# Antibody Fv replacements against ribosomal protein bS16

Target, bacterial small ribosomal subunit protein bS16: MVVIRLARGGAKKRPFFNIVAADSRNRRDGRFIERVGYYNPVASGAEKGLVVNTERLAYWEQNGAQLSPTVARLVKQAAKAAA

Starting Fv, numbered sequentially along each chain: VH: EVQLVESGGGLVQPGGSLRLSCAASGFTISDFLMNWVRQAPGKGLEWVGEIKSKLRNSTTHYAESVKGRFTISRDDSKNSLYLQMNSLKTEDTAVYYCARVRDPGVIIVGPGAKDDPWGQGTTVTVSS VL: DIVMTQTPLSLSVTPGQPASISCKSSQSLLTILGIDALNWVLQKPGQSPQRLIYEASNRDSGVPDRFSGSGSGTDFTLKISRVEAEDVGVYYCMQTKSPVTFGQGTKLEIK

In silico complex, binder last:
């Protein structure tokens, strides 16, 4: 089953998450199929807090992928901020 | 805070080549959809081409009038956009602008995410 | 390509009077995010283009509230409630759905 979830990246003291399409059996931070964006919860200055490729997200959803609760919330909040 | 500055315009003969530069400041150029737009003397705005963000695989597209002659590239280390113009025609005489444009296929959230600047332009004159 | 049709192509307005510019697109500009990919851009005499309105109705910072954008889908309008001398220039509607295309422009002049 394909899931859209956060995968931790970045430096040890600076949390950073890739938003990835991955097989649900894979480890959270391991192998994935496609990176569809990123989330930086500690973004400051000119740093972007959230970037999402909505065309690829829609493709995966239309093909039965499940969004993790966190990704679903982030995307909904970002769509509202973009409007 | 976000800014684009074009350079490299000048006078060139038909058939010649010219390379325009666009330096970005206040944002990371590879995160955004970037466009070249031109304006011939006394005319309206005409789209020339685009380069998509890195997340969109930096894909380029061109207006039919320039396809095969113009090439858009980006140098992430210099935070700069380029337009290589070959086989120039008198019809290419224009002020050339770079512009950041919202990519409808990408959500970006953060400071300056909606601040889509235009540069001040650089003039290209193609004349014998 | 999405064709943008602007009307009128020129306006001559007495200061203090309203102005209205229409922009119609050959295809819907509504994105999957539920926003319209339409900007209004002003080019004042001797200047580079500057964005006034993004996403059909949002004013950029520093744009006076006498400017308003409305519409959705294929039909869009820019209104200036009270035209001032500083408003002269050429107004373009600009679709950003892909690839970017512009209306022909509307030249605003003061009587």
């Amino acid at each position: 089953m394909v899931v859209i979830r956060l995968a931790r990246g970045g430096a040890k003291k600076r949390p950073f998450f890739n938003i990835v399409a991955a097989d649900s059996r894979n480890r959270r931070d391991g192998r994935f199929i496609e990176r569809v964006g990123y989330y930086n919860p500690v973004a400051s200055g000119a740093e972007k807090g959230l970037v999402v490729n909505t065309e690829r997200l829609a493709y995966w959803e239309q093909n039965g992928a499940q969004l993790s609760p966190t990704v679903a919330r982030l995307v909904k909040q970002a769509a509202k901020a973009a409007a | 805070e976000v800014q684009l500055v074009e350079s490299g315009g000048g006078l060139v003969q038909p058939g010649g080549s010219l390379r325009l530069s666009c330096a970005a400041s206040g944002f990371t150029i590879s995160d955004f959809l970037m466009n070249w737009v031109r304006q011939a003397p006394g005319k309206g705005l005409e789209w020339v081409g685009e380069i998509k963000s890195k997340l969109r695989n930096s894909t380029t597209h061109y207006a039919e009038s320039v396809k095969g002659r113009f090439t858009i590239s980006r140098d992430d280390s210099k935070n700069s956009l380029y337009l290589q113009m070959n086989s120039l025609k008198t019809e290419d005489t224009a002020v050339y602008y770079c512009a950041r444009v919202r990519d409808p296929g990408v959500i970006i959230v953060g400071p300056g995410a909606k601040d889509d600047p235009w540069g001040q332009g650089t003039t290209v004159t193609v004349s014998s | 390509d999405i064709v943008m049709t602007q009307t009128p192509l020129s306006l001559s307005v007495t200061p203090g009077q309203p102005a209205s510019i229409s922009c119609k697109s050959s295809q819907s500009l509504l994105t999957i995010l539920g926003i319209d990919a339409l900007n209004w851009v002003l080019q004042k005499p001797g200047q580079s283009p500057q964005r006034l309105i993004y996403e059909a109705s949002n004013r950029d910072s520093g744009v006076p509230d006498r400017f308003s954008g409305s519409g959705s889908g294929t039909d869009f309008t820019l209104k200036i409630s009270r035209v001032e001398a500083e408003d002269v220039g050429v107004y373009y509607c600009m679709q950003t759905k892909s690839p970017v295309t512009f209306g022909q422009g509307t030249k605003l002049e003061i009587k």

All structures and outcomes here are a model's predictions, plausible but untested by experiment.

## Mutant 1: heavy-chain D31V and V109L

The starting Fv is the first template. Its CDR-H1 D31 grazes target Y38 and K48, while CDR-H3 V109 pairs backbones with target G49 and L50 and rests against L50 and A78. The mutant ranks about level, so the template stays. Heavy-chain L109 additionally reaches target A81, and heavy-chain V31 remains peripheral.

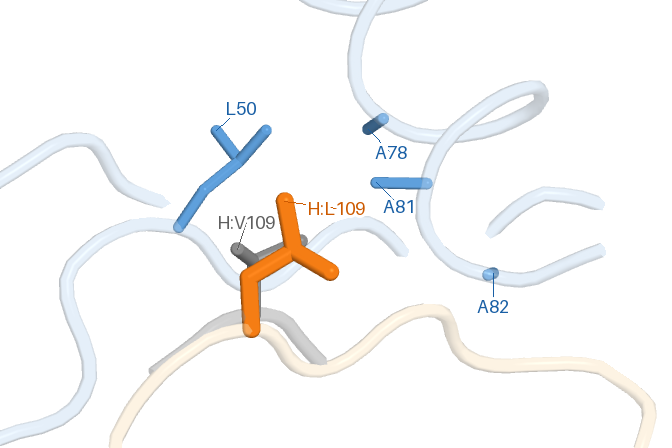
Heavy-chain V109L, with the old side chain gray, the new one orange, and target L50, A78, A81 and A82 blue. The close-ups each come from a single predicted structure, whose polar contacts are dashed; the text follows the consensus of the predictions, so the two can differ.

## Mutant 2: heavy-chain D31Y and I108L

Heavy-chain D31, at the interface edge, becomes aromatic, and CDR-H3 I108, lying against target K48 and V51, becomes leucine. The pair underperforms in silico. The model cannot place the Fv reliably, leaving no contacts to show which replacement is responsible.

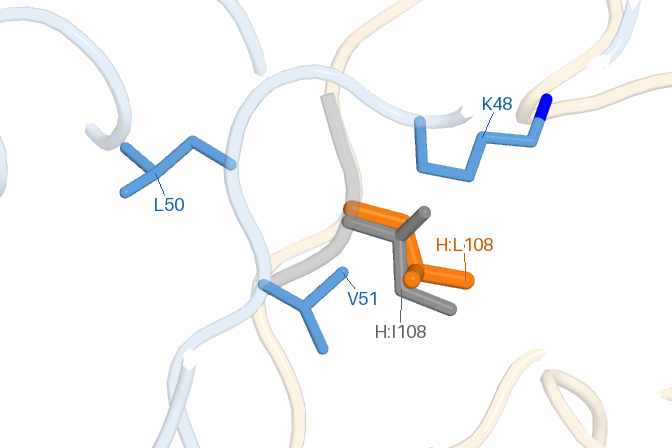
Heavy-chain I108L beside target K48, L50 and V51.

## Mutant 3: heavy-chain G105S

CDR-H3 G105 hydrogen-bonds to target T54 through its backbone. Serine is predicted to be tolerated, without displacing the template. The same bonds persist, suggesting that a small side chain fits but adds little.

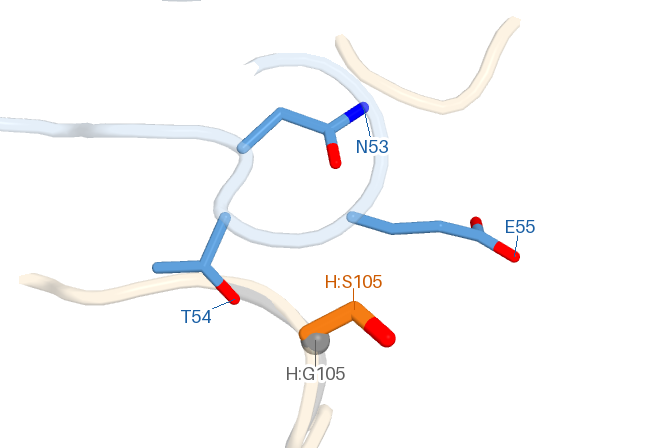
Heavy-chain G105S beside target N53, T54 and E55.

## Mutant 4: heavy-chain V109A

Alanine trims two methyl groups from heavy-chain V109, which touches target strand residue L50 and helix residue A78. This mutant ranks lower. No dependable pose emerges. Since alanine could make the same backbone bonds, the pairing probably needs hydrophobic support from the side chain.

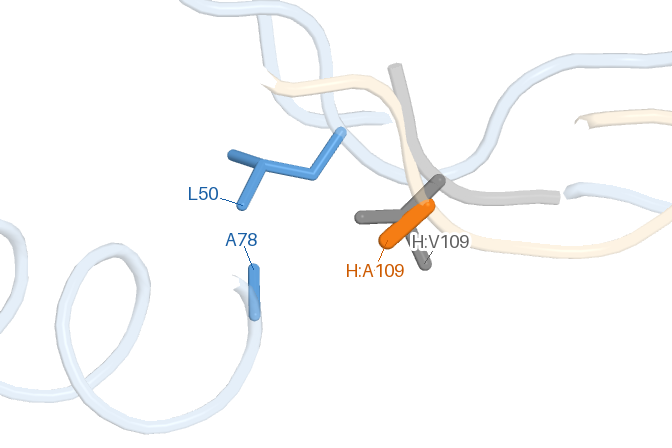
Heavy-chain V109A with target L50 and A78.

## Mutant 5: heavy-chain V106I

CDR-H3 V106 only brushes target V51 through T54. Isoleucine comes out ahead in the prediction and enters the template. It settles against target N53, probably helped by its extra carbon. Elsewhere, heavy-chain D31 gains a hydrogen bond to target Y38 and heavy-chain L55 reaches target R35, while some contacts with target A82 and A83 disappear.

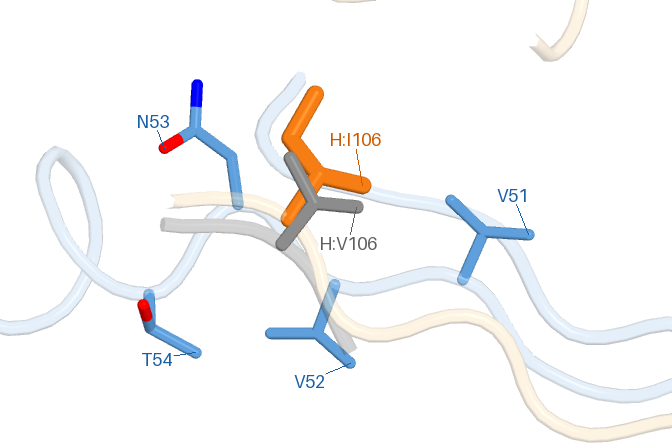
Heavy-chain V106I along target V51, V52, N53 and T54.

## Mutant 6: heavy-chain I108V and G110R

In CDR-H3, I108 contacts target K48 and V51, and G110 skims target K48. Replacing both is predicted to be severely damaging. The pose becomes uncertain. Valine may supply too little packing, or arginine may crowd the loop and repel the target lysine.

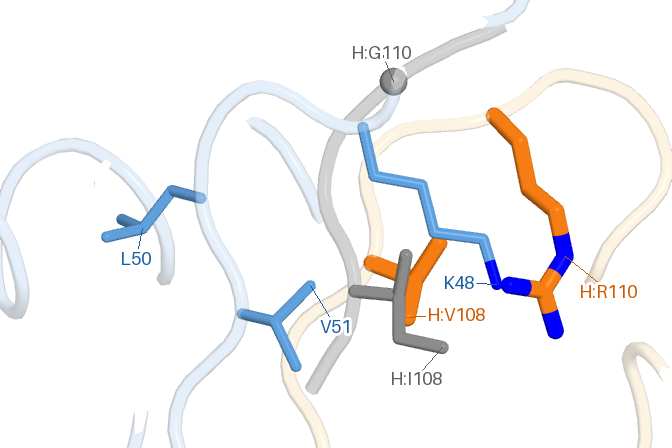
Heavy-chain I108V and G110R with target K48, L50 and V51.

## Mutant 7: heavy-chain L55N

CDR-H2 L55 lies across target strand residues R35, V36, G37 and N53. With asparagine, the design ranks far lower. The model finds no convincing placement. Asparagine is similar in size but polar, so this patch likely needs a hydrophobic partner.

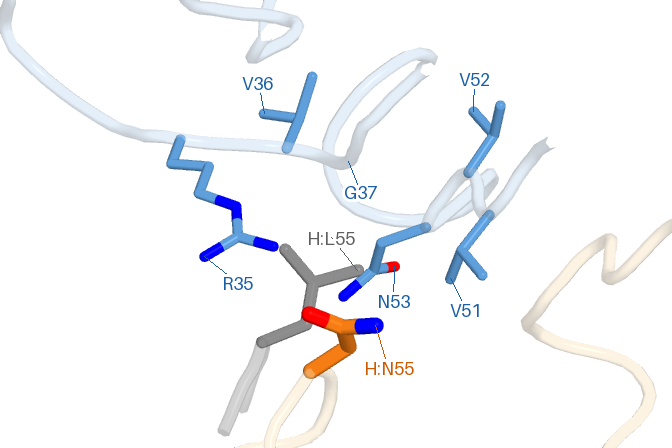
Heavy-chain L55N with target R35 through G37 and V51 through N53.

## Mutant 8: heavy-chain K54F and I107L

CDR-H2 K54 has no lasting target contact. CDR-H3 I107 pairs backbones with target V52 and touches T54, A78 and A82. The mutant outperforms the template in silico and succeeds it. Heavy-chain F54 now meets target R35, while heavy-chain L107 keeps its predecessor's contacts except A82. A ring plausibly suits the arginine better than another positive charge, though either replacement could supply the gain.

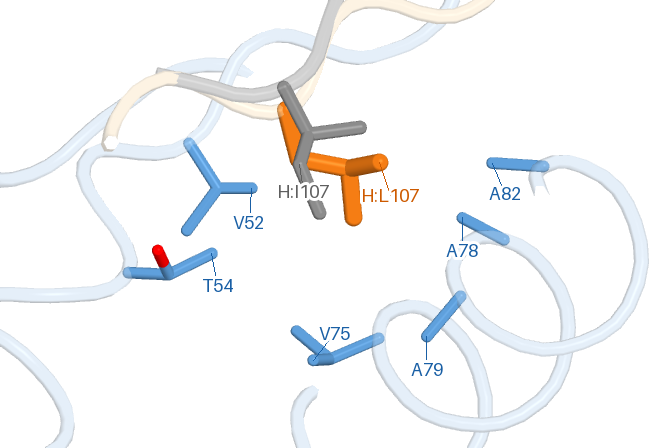
Heavy-chain I107L among target V52, T54, V75, A78, A79 and A82.

## Mutant 9: heavy-chain G110Y and light-chain I32L

Heavy-chain G110 lightly touches target K48 and G49, and light-chain I32, in CDR-L1, grazes target E55. The pair comes out behind in the prediction. The tyrosine leans on target E47 and K48, while the leucine finds no regular partner. Heavy-chain F32, L107 and V109 each lose packing, suggesting that the ring disturbs the existing fit.

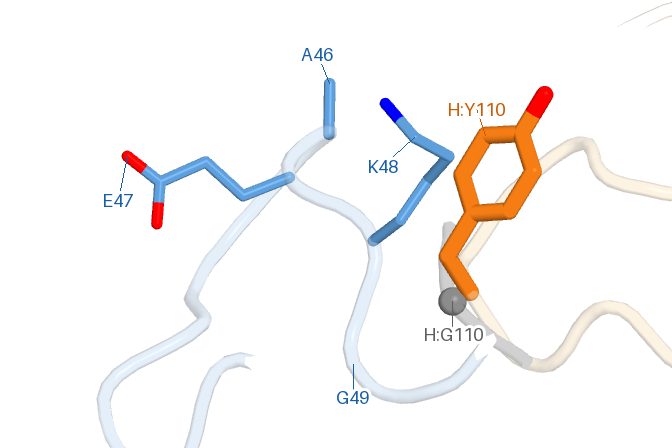
Heavy-chain G110Y beside target A46, E47, K48 and G49.

## Mutant 10: heavy-chain D31L

Heavy-chain D31 rests on target Y38 and hydrogen-bonds to it. Leucine ranks lower. It still touches the ring but loses the bond, and heavy-chain F32, L55 and L107 shed contacts. The polar link may help position this template.

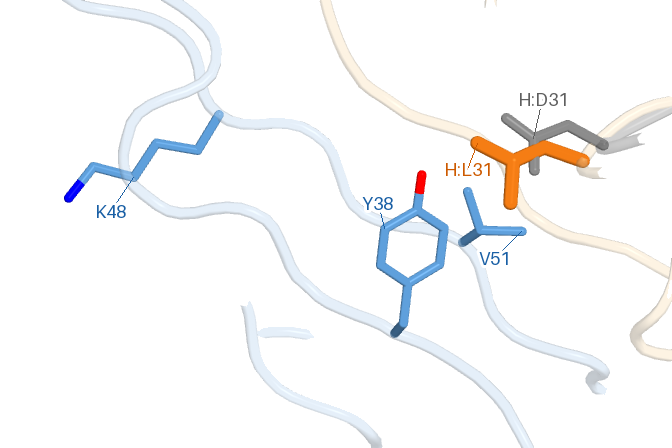
Heavy-chain D31L with target Y38, K48 and V51.

## Mutant 11: heavy-chain S58D and light-chain N58K

Neither CDR-H2 S58 nor CDR-L2 N58 touches the target consistently. The replacements are predicted to be advantageous together, and both join the template. Light-chain K58 hydrogen-bonds to the backbone of target A83, the terminal residue, while heavy-chain D58 stays uninvolved. The new bond is a plausible cause, but neither change is tested alone.

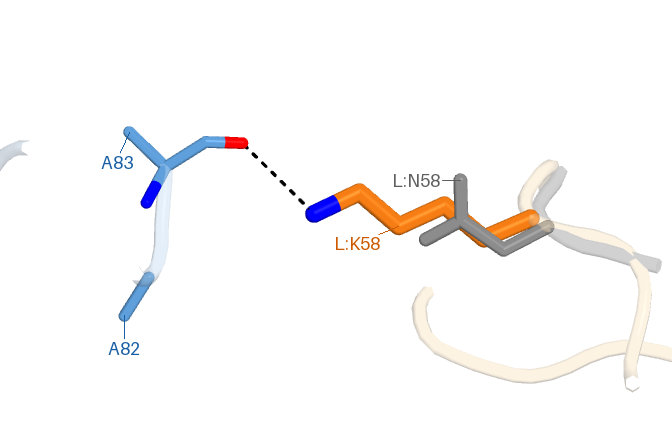
Light-chain N58K near target A82 and A83.

## Mutant 12: heavy-chain R56H and G105S

CDR-H2 R56 forms a salt bridge with target E55, and heavy-chain G105 bonds to target T54. This combination underperforms in silico. Serine retains the backbone bonds, but the shorter, mostly neutral histidine merely brushes target N53 and E55. Because G105S alone is neutral on the starting Fv, the lost salt bridge is the likelier cause.

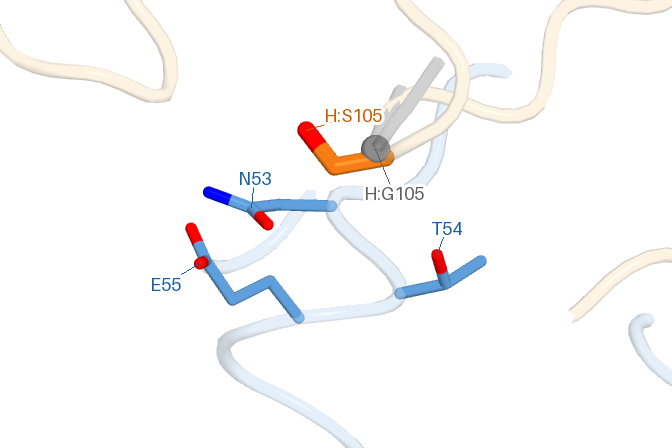
Heavy-chain G105S with target N53, T54 and E55.

## Mutant 13: heavy-chain F54Y and L107I

Heavy-chain F54 sits against target R35 and Y38, and heavy-chain L107 against target T54, A78 and A79. The mutant comes out far behind in the prediction. Tyrosine keeps the same partners, and isoleucine trades target A79 for A82. These modest shifts do not explain so large a drop.

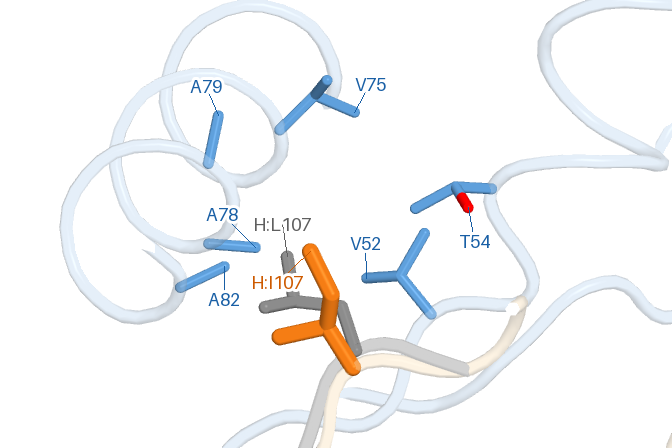
Heavy-chain L107I among target V52, T54, V75, A78, A79 and A82.

## Mutant 14: heavy-chain G26M and S53N

CDR-H1 G26 skims target loop residues A46 and K48, while CDR-H2 S53 makes no persistent contact. The mutant ranks higher and becomes the template. Heavy-chain M26 lies against target A46, heavy-chain N53 grazes target V51, and heavy-chain L55 regains target R35. Methionine may extend the hydrophobic interface, although its contribution is not isolated.

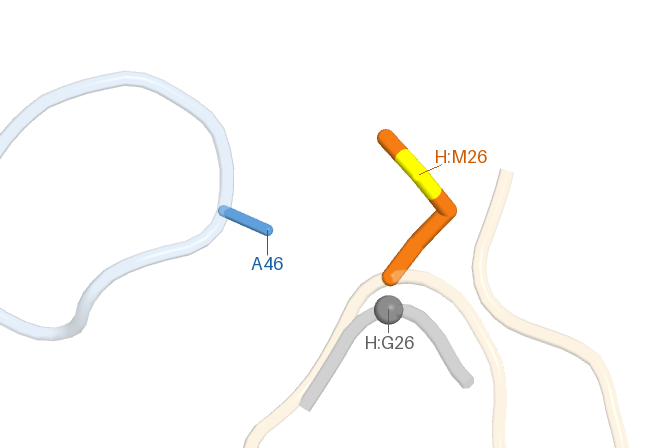
Heavy-chain G26M beside target A46.

## Mutant 15: heavy-chain L107Y

Heavy-chain L107 pairs backbones with target V52 and nestles against helical T54, A78 and A79. Tyrosine is predicted to be strongly damaging. It retains those contacts and adds target A82, so lost contacts are not the explanation. The ring may be too bulky, or its hydroxyl poorly accommodated.

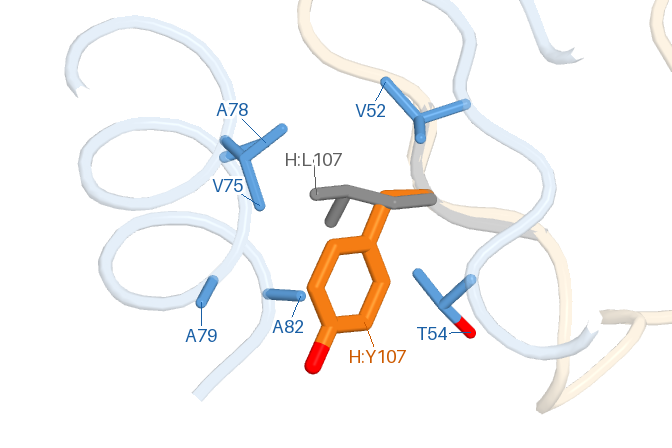
Heavy-chain L107Y among target V52, T54, V75, A78, A79 and A82.

## Mutant 16: heavy-chain N53F

Heavy-chain N53 has only a glancing contact with target V51. Phenylalanine ranks far lower. It is no more engaged itself, and although some contacts form elsewhere, heavy-chain M26 loses target A46 and heavy-chain D31 loses target Y38. The added bulk probably displaces CDR-H1.

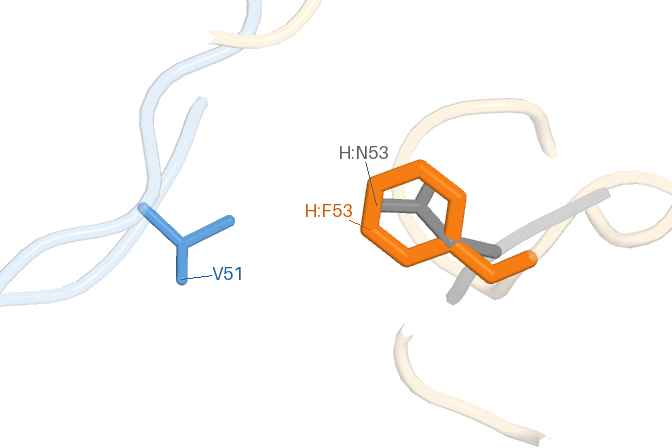
Heavy-chain N53F near target V51.

## Mutant 17: heavy-chain F54W and G105A

Heavy-chain F54 contacts target R35 and Y38, and heavy-chain G105 bonds to target T54. In silico, the pair underperforms by a wide margin. Both positions keep their partners and alanine adds target E55, but heavy-chain M26 and L55 lose packing. Either enlargement could be nudging the Fv out of position.

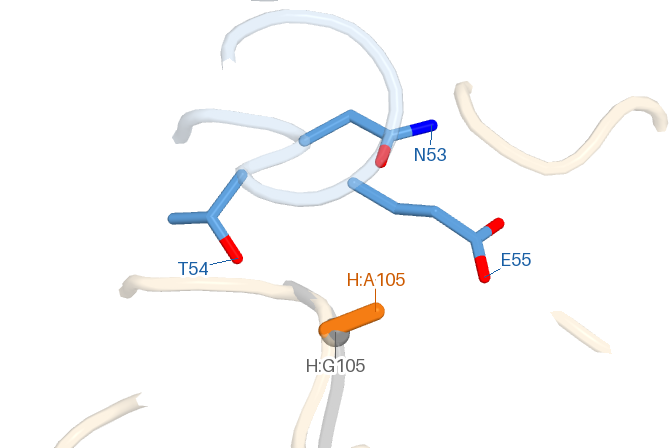
Heavy-chain G105A beside target N53, T54 and E55.

## The final design

Mutant 14 is the overall best, ranking far above the start with a confidently predicted interface. It carries heavy-chain G26M, S53N, K54F, S58D, V106I and I107L, plus light-chain N58K.

Final sequence: VH: EVQLVESGGGLVQPGGSLRLSCAASMFTISDFLMNWVRQAPGKGLEWVGEIKNFLRNDTTHYAESVKGRFTISRDDSKNSLYLQMNSLKTEDTAVYYCARVRDPGILIVGPGAKDDPWGQGTTVTVSS VL: DIVMTQTPLSLSVTPGQPASISCKSSQSLLTILGIDALNWVLQKPGQSPQRLIYEASKRDSGVPDRFSGSGSGTDFTLKISRVEAEDVGVYYCMQTKSPVTFGQGTKLEIK

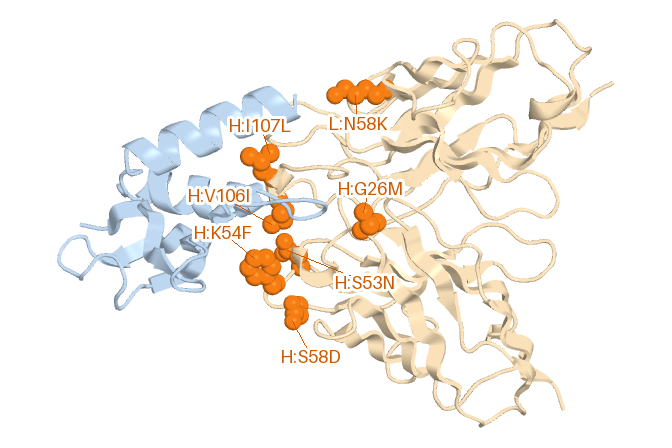
The final complex, with the target pale blue, the Fv pale orange, and side chains that differ from the start as orange spheres.

## What bS16 wants from a binder

The predictions favor a CDR-H3 whose backbone, at heavy-chain 105, 107 and 109, pairs with target G49, L50, V52 and T54. Aliphatic side chains appear to support this pairing: heavy-chain I106 and I108 along the target strand, and heavy-chain L107 and V109 toward target A78.

Around that core, they favor hydrophobic heavy-chain F54 and L55 on the target strands, positive heavy-chain R56 opposite target E55, and a hydrogen-bonding heavy-chain D31 at target Y38. Heavy-chain M26 and light-chain K58 may secure the edges, though each arrives with a second replacement.

In the heavy chain, the predictions disfavor polar asparagine at 55, alanine at 109, leucine at 31, and aromatic bulk at 53 or 107. Large residues at 110 and rings bigger than phenylalanine at 54 also look risky, on the evidence of paired replacements only.